# Shaping a nanobody against a bacterial copper-binding protein

The target was a copper-binding protein from Pseudomonadota, with this sequence: MKKMIVLIAALTLSAPLYAQPAAPAAAAASVMSDGVVRKIDTSTNKITLKHGPIANLDMPGMTMVFRVVSPTLLNNVKVGDTVKFRVEKINGAMTVMDIQPVK

The binder was a nanobody (VHH), which started as: EVQLVESGGGLVQPGRSLTLSCAASGFISGTYADGWYRQAPGKQRELVAAIAGSYTNYIDSVRGRFTISRDNAKNSIYLQMNSLRPEDTALYYCAREVYYGGTFDGYMYWGQGTQVTVSS

The predicted pose of the binder on its target:
Amino acid sequence: MKKMIVLIAALTLSAPLYAQPAAPAAAAASVMSDGVVRKIDTSTNKITLKHGPIANLDMPGMTMVFRVVSPTLLNNVKVGDTVKFRVEKINGAMTVMDIQPVK
Amino acid sequence: EVQLVESGGGLVQPGRSLTLSCAASGFISGTYADGWYRQAPGKQRELVAAIAGSYTNYIDSVRGRFTISRDNAKNSIYLQMNSLRPEDTALYYCAREVYYGGTFDGYMYWGQGTQVTVSS
């Protein structure tokens, strides 16, 4: 599947029509996504999540290995947990900025 | 309803290459992600590589050596495996996760697996 990236002349200038950062700028950093923890690797500070769509990245649901911004985030969760989490692209790497188990 | 048939496994020497193929059929609608998983003897099935839209991802142990790709015209998913090592020995499964709705309720479809053995 190929996404066509097109600048659309009808836009008012900031966010709306090009496949821009999908959320309005104020909401993009606060978007939480859903997932299940599949693997935690504390030696490399990475976490594998089976996740639903990640709206701020226009990413469909998939299973992906993420870096964590801080190793202490891995203390909040365990394999098998259902979680809400937030992801940003940092220096080209998909990075979990926050993660919380769902009670 | 969704069927996945893997091929391309075999016995190879360390350092050699294999390409795994997965022919998908029967899919109707919805968004989906495709992946390759593997299960070594005595271990749990683990993700190897995933592809959804323009996104690809790999576990660290294969990054730089394996490449997942997809040919939409053939409805096929590939895993190019280079520089194979004995620890890559496993039964490799193609999988498709279809999202029919909801925040997180993708349905997993699995192939039967194809054996890859890396041994001198």

The site lay mostly on the target's strands and loops. One part was rich in methionine, with Met59, Met62, Met64 and Met94 offering flexible, nonpolar side chains. Another was more polar and included Asp34, Lys50 and His51.

All structures and binding outcomes here are computed predictions, with no experimental measurements behind them. Each step was compared with the working design, meaning the best one up to that point. Residues are numbered sequentially along each chain, without an antibody numbering scheme.

## Around the three binding loops

The first step was Glu97Phe, in CDR3, the nanobody's third binding loop. After this change, the predicted affinity for the target was lower. An acidic side chain had become a large aromatic one, but neither version could be placed reliably on the target, so no particular contact accounts for the loss.

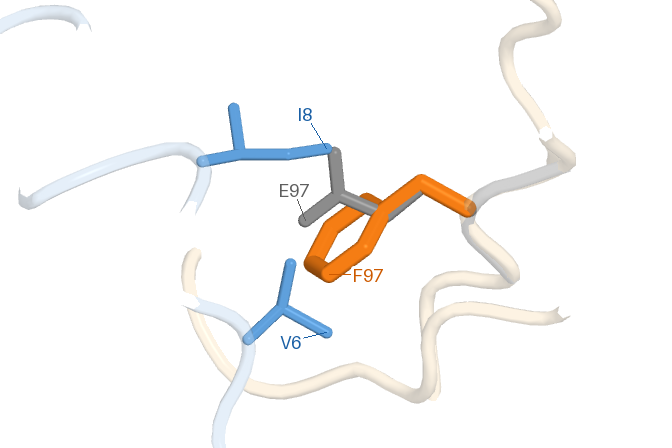
Glu97Phe near target Val6 and Ile8, with the old binder laid onto the new pose, the old side chain in gray, the new one in orange and target residues in blue. The close-ups each come from a single predicted structure, whose polar contacts are dashed; a bond that most other predictions lack is treated as absent in the text.

The Ala33Ile variant, in CDR1, was expected to bind less tightly than the working design. Isoleucine is branched and needs much more room than alanine. Crowding is one possible reason, although the binding geometry remained uncertain.

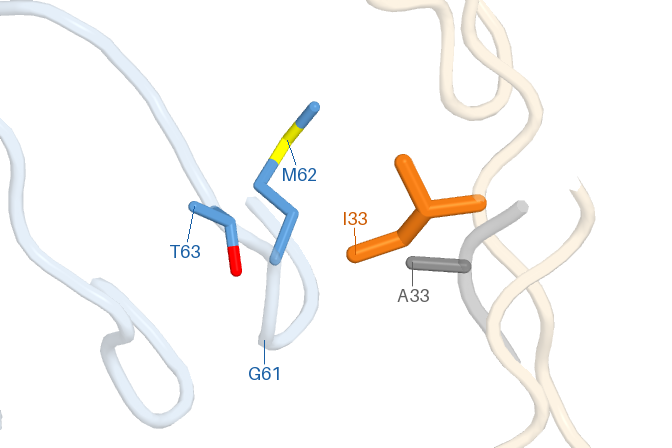
Ala33Ile with target Gly61, Met62 and Thr63.

Tyr55Leu, in CDR2, was set against the working design, and its modelled binding was inferior. Leucine kept some hydrophobic bulk while giving up the aromatic ring and its hydroxyl. Without a dependable model of either complex, it was unclear which mattered.

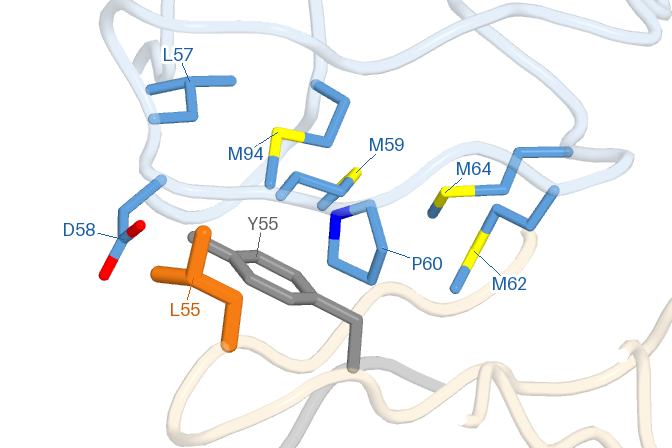
Tyr55Leu with the target's Leu57 to Pro60 stretch, Met62, Met64 and Met94.

After Ala52Trp, also in CDR2, the computed affinity fell. The largest side chain may have been hard to fit where a methyl group had been, but the nanobody had no settled position in which to check this.

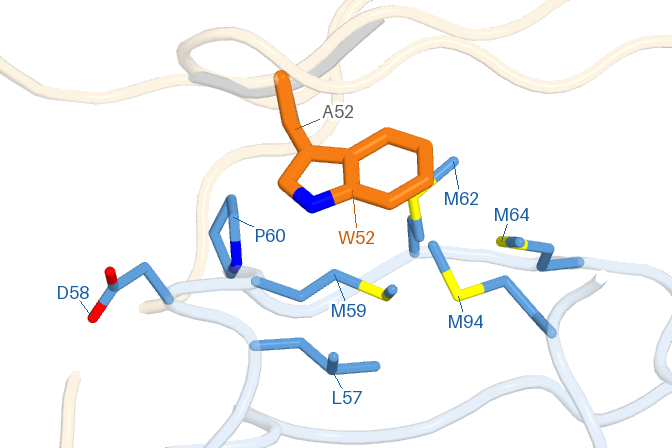
Ala52Trp with target residues including Met59, Pro60 and Met62, the old binder laid onto the new pose.

The Tyr55Glu variant was predicted to hold the target more weakly than the working design. It replaced a broad ring with a flexible, negatively charged chain. Its contacts were unresolved, though both a nonpolar and a charged substitute had now fallen short of tyrosine.

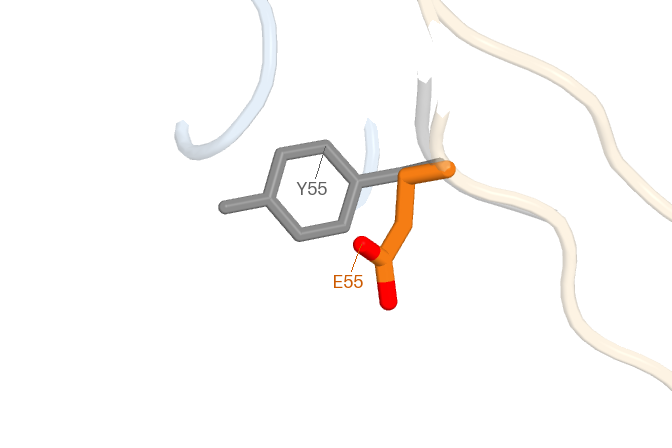
Tyr55Glu, with the old binder laid onto the new pose and no target residue close enough to draw.

When Met108Val, in CDR3, was compared with the working design, its predicted binding was about the same. The methionine's contacts had been uncertain, and the shorter valine only grazed target Lys50. So light a touch would plausibly add little, and the change was not kept.

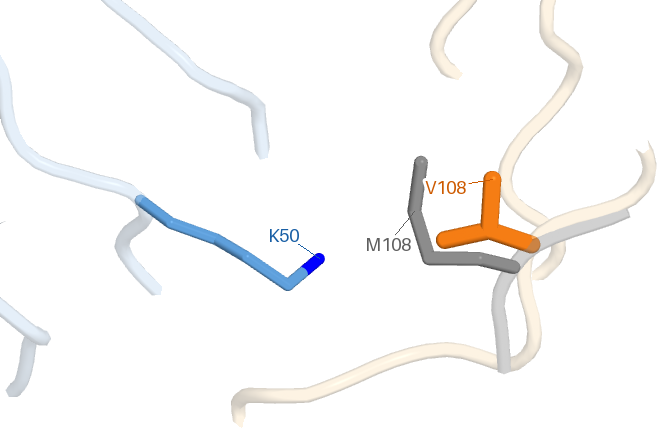
Met108Val with target Lys50.

With Ala52Glu in CDR2, the modelled affinity was lower. No trustworthy arrangement of the complex emerged before or after. Glutamate and tryptophan are chemically very different but both exceed alanine in size, which suggests that this position preferred something small.

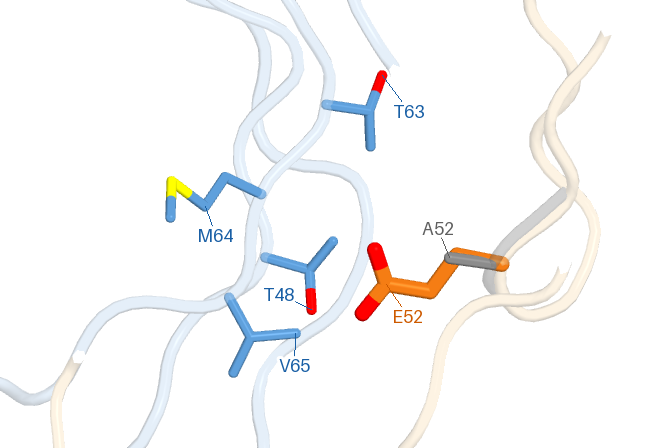
Ala52Glu with target Thr48, Thr63, Met64 and Val65, the old binder laid onto the new pose.

The Ala33His variant, in CDR1, was expected to bind less well than the working design. Like isoleucine, the polar ring may have taken up too much space, though its placement was too uncertain to tell. The starting sequence remained the working design.

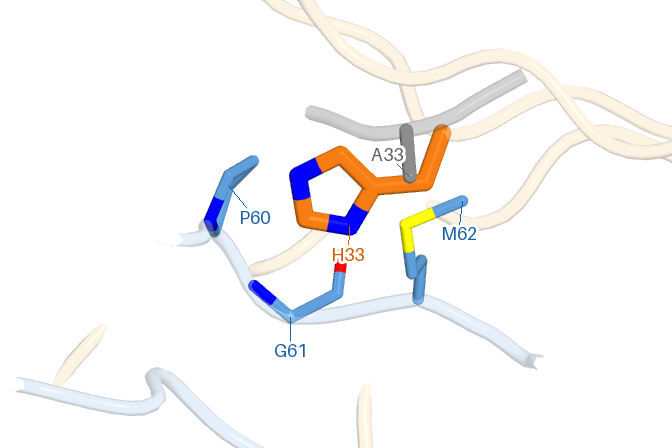
Ala33His with target Pro60, Gly61 and Met62.

## CDR3 and its neighbouring loops

Phe104Leu, in CDR3, was set against the working design, and its predicted binding was far superior. With phenylalanine there had been no reliable fit to the target. With leucine the nanobody took up a defined position, and the new side chain rested against target Asp34, Gly35 and His51.

Both residues are hydrophobic, so shape is a likely explanation. Glycine leaves the target's backbone exposed, and a compact leucine may have settled there more easily than a rigid ring. The change was carried forward.

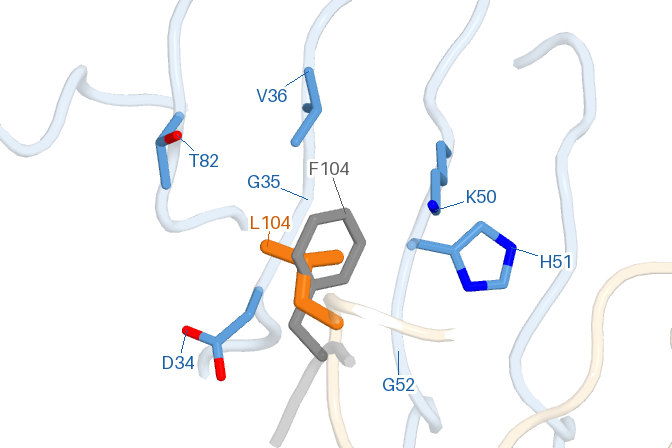
Phe104Leu with target residues including Asp34, Gly35, Val36, Lys50 and His51.

After Tyr32His, in CDR1, the computed affinity was lower than that of the new working design. Neither the tyrosine nor the smaller histidine made steady contact with the target, so the contacts left this result unexplained.

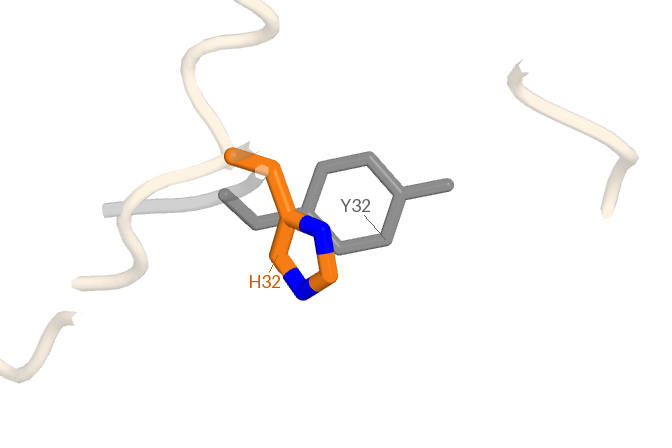
Tyr32His, with no target residue close enough to draw.

The next step paired Gly53Glu with Tyr55Asn in CDR2, and this variant was predicted to bind far less tightly. In the working design, binder Gly53 had brushed target Pro60. Binder Tyr55 had lain against target Met59, Pro60 and Met94 while hydrogen bonding to the backbone of target Leu57.

With both changes, the nanobody no longer had a well-defined position. Asparagine may have been too short to replace the ring, or glutamate may have fitted poorly beside the proline. The two effects could not be separated, and neither change was kept.

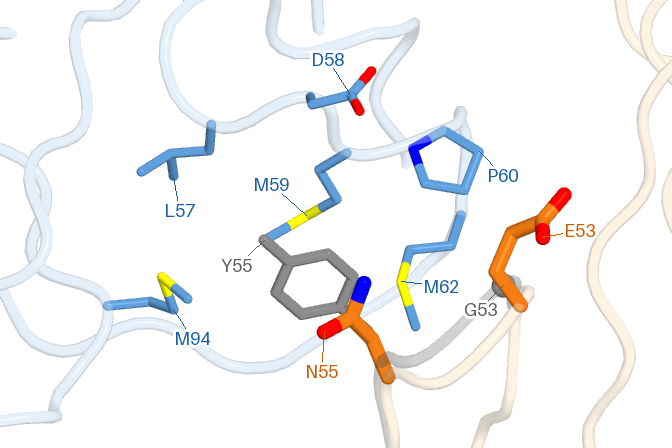
Gly53Glu and Tyr55Asn with target residues including Leu57, Met59, Pro60 and Met94, the variant laid onto the earlier design's pose.

Gly102Phe, in CDR3, was weighed against the working design, and its modelled binding was much poorer. The glycine had no lasting contact, and the phenylalanine only skimmed target Pro53. Elsewhere, binder Ala52 gained packing against target Pro60, while the backbone of binder Gly106 lost its hydrogen bond to target Lys50. One reading is that a hydrophobic ring with little to cover it disturbed the loop. Glycine stayed.

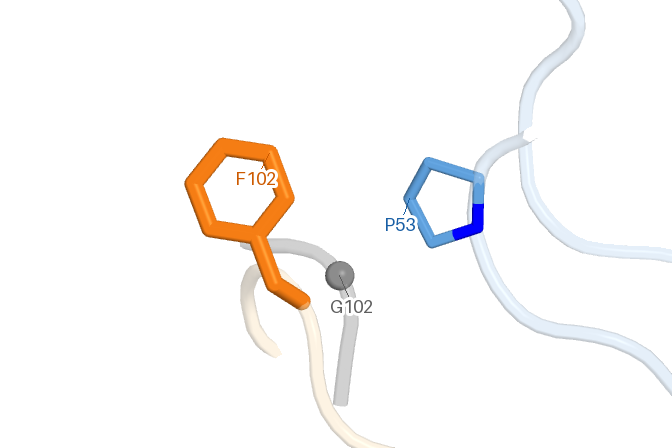
Gly102Phe with target Pro53.

## Along the target from Lys50 to Met62

After Gly106Ser, in CDR3, the predicted affinity was higher. Glycine had bonded to target Lys50 through its backbone, whereas serine made a hydrogen bond with its side chain. Binder Leu104 also gained packing against that lysine, although binder Glu97 lost its salt bridge to it.

Lysine has a charged tip on a long hydrocarbon stem, so a hydroxyl and a leucine can each suit a different part of it. Together they may have outweighed the lost charge pair. Ser106 joined Leu104 in the working design.

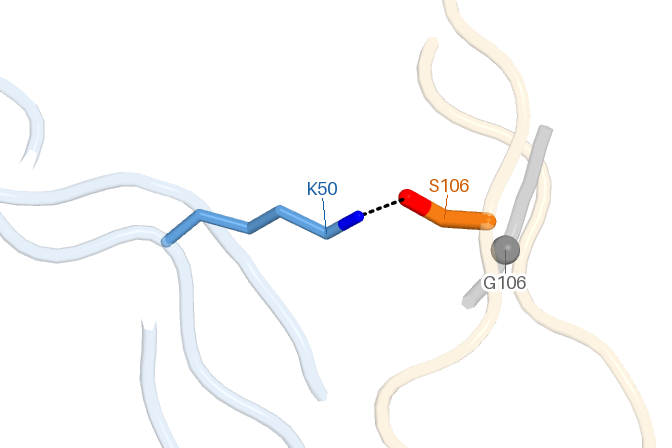
Gly106Ser with target Lys50.

The Ala33Val variant, in CDR1, was expected to bind far more weakly than the working design. Alanine had nestled against target Met62, but with valine the complex could no longer be modelled with confidence. Valine adds just two carbons, branching close to the backbone. Alongside the isoleucine and histidine results, this suggested room for little more than a methyl group.

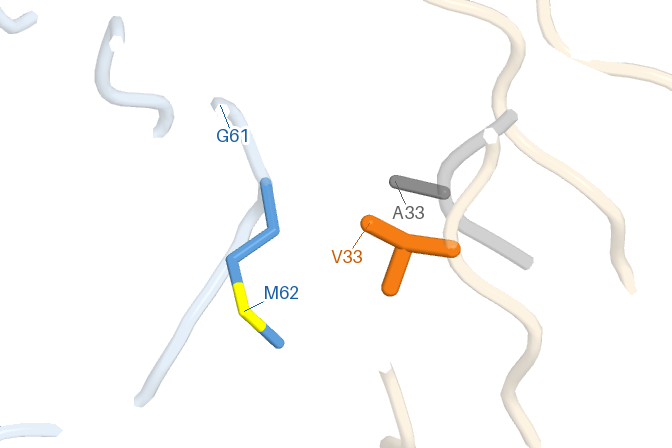
Ala33Val with target Gly61 and Met62.

Gly102Arg, in CDR3, was compared with the working design, and its computed binding was essentially indistinguishable. Glycine by now made glancing contact with target Pro53, and arginine did no more, so it was not adopted. Since arginine is also large, size alone could not explain the phenylalanine result. A flexible, charged side chain may simply have been more comfortable facing water.

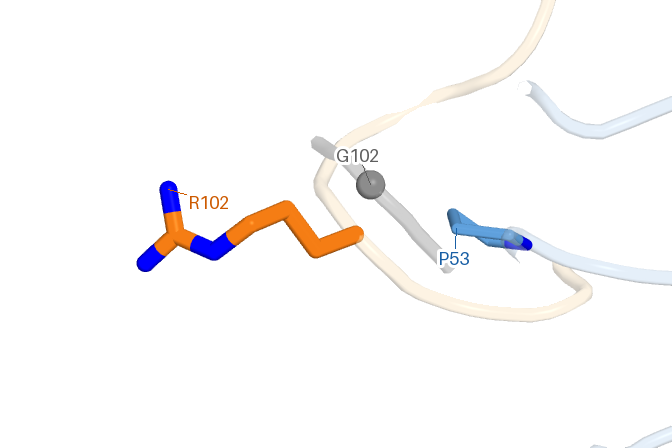
Gly102Arg with target Pro53.

After Tyr32His in CDR1 and Tyr100Pro in CDR3, made together, the predicted affinity rose. Neither position touched the target consistently before or after, but binder Glu97 gained packing against target Lys50.

Proline restricts the backbone and might have helped shape CDR3. However, it was never tried alone, and Tyr32His had lowered predicted binding in a design that lacked Ser106. The gain could therefore be assigned only to the pair, and both changes were kept.

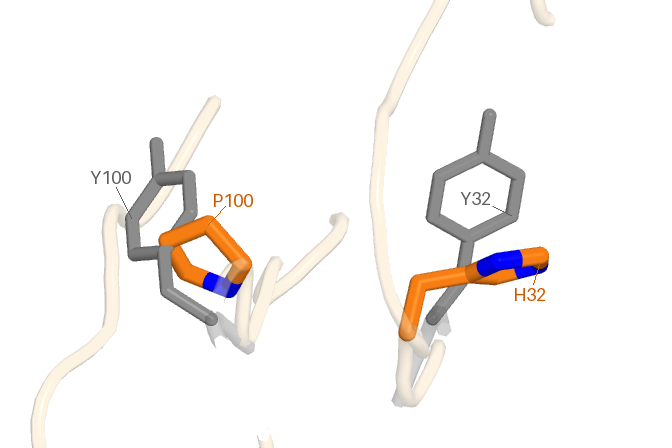
Tyr32His and Tyr100Pro, with no target residue close enough to draw.

The Tyr55Ile variant, in CDR2, was predicted to bind less tightly than the working design. Tyrosine had packed against target Met59 and Met94 and hydrogen bonded to the backbone of target Leu57. Isoleucine kept the Met59 contact and exchanged Met94 for Met62, but had no hydroxyl to make the bond. Hydrophobic bulk alone was apparently insufficient, as the leucine variant had also suggested, and tyrosine stayed.

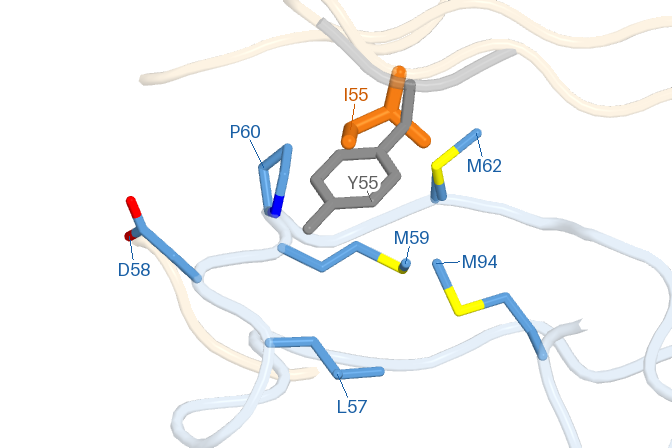
Tyr55Ile with the target's Leu57 to Pro60 stretch, Met62 and Met94.

## The interface as a whole

The best design carried Tyr32His, Tyr100Pro, Phe104Leu and Gly106Ser. It had a confidently modelled interface and was predicted to bind far better than the start.

Its sequence was: EVQLVESGGGLVQPGRSLTLSCAASGFISGTHADGWYRQAPGKQRELVAAIAGSYTNYIDSVRGRFTISRDNAKNSIYLQMNSLRPEDTALYYCAREVYPGGTLDSYMYWGQGTQVTVSS

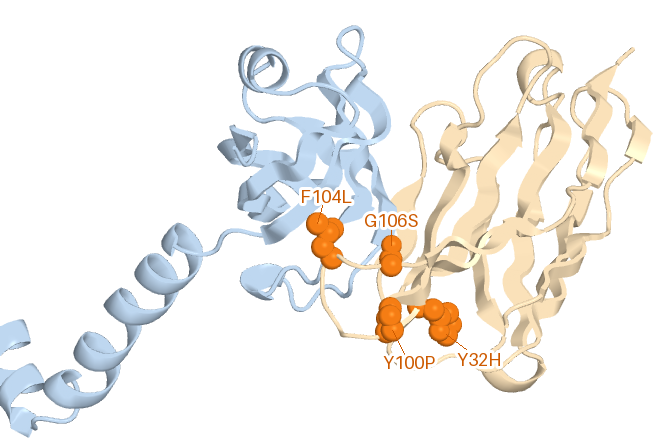
The whole final complex, with the target in pale blue, the binder in pale orange and the side chains that differ from the start as orange spheres.

On the target's polar side, the predictions favored a compact hydrophobic residue supported by hydrogen bonds. Binder Leu104 covered target Asp34, Gly35, Val36, Lys50 and His51, and both its backbone and the hydroxyl of binder Ser106 bonded to Lys50. Binder Glu97 leaned against the same lysine and hydrogen bonded to target Thr63.

On the methionine-rich side, they favored small residues alongside tyrosines. Binder Ala33 and Ala52 both sat against target Met62, while binder Tyr55 and Tyr99 combined packing with hydrogen bonds to the target's backbone, at Leu57 and Met62 respectively. The nanobody's framework also took part, although it was never varied: its Leu47 and Asn57 met target Met64, and its Asp60 formed a salt bridge with target Lys46.

For this target, then, the predictions favor a binder with alanine at 33 and 52, tyrosine at 55, glutamate at 97, leucine at 104 and serine at 106, with His32 and Pro100 taken as a pair. They argue against enlarging either alanine, giving up the ring and hydroxyl at 55, or placing phenylalanine at 97, 102 or 104.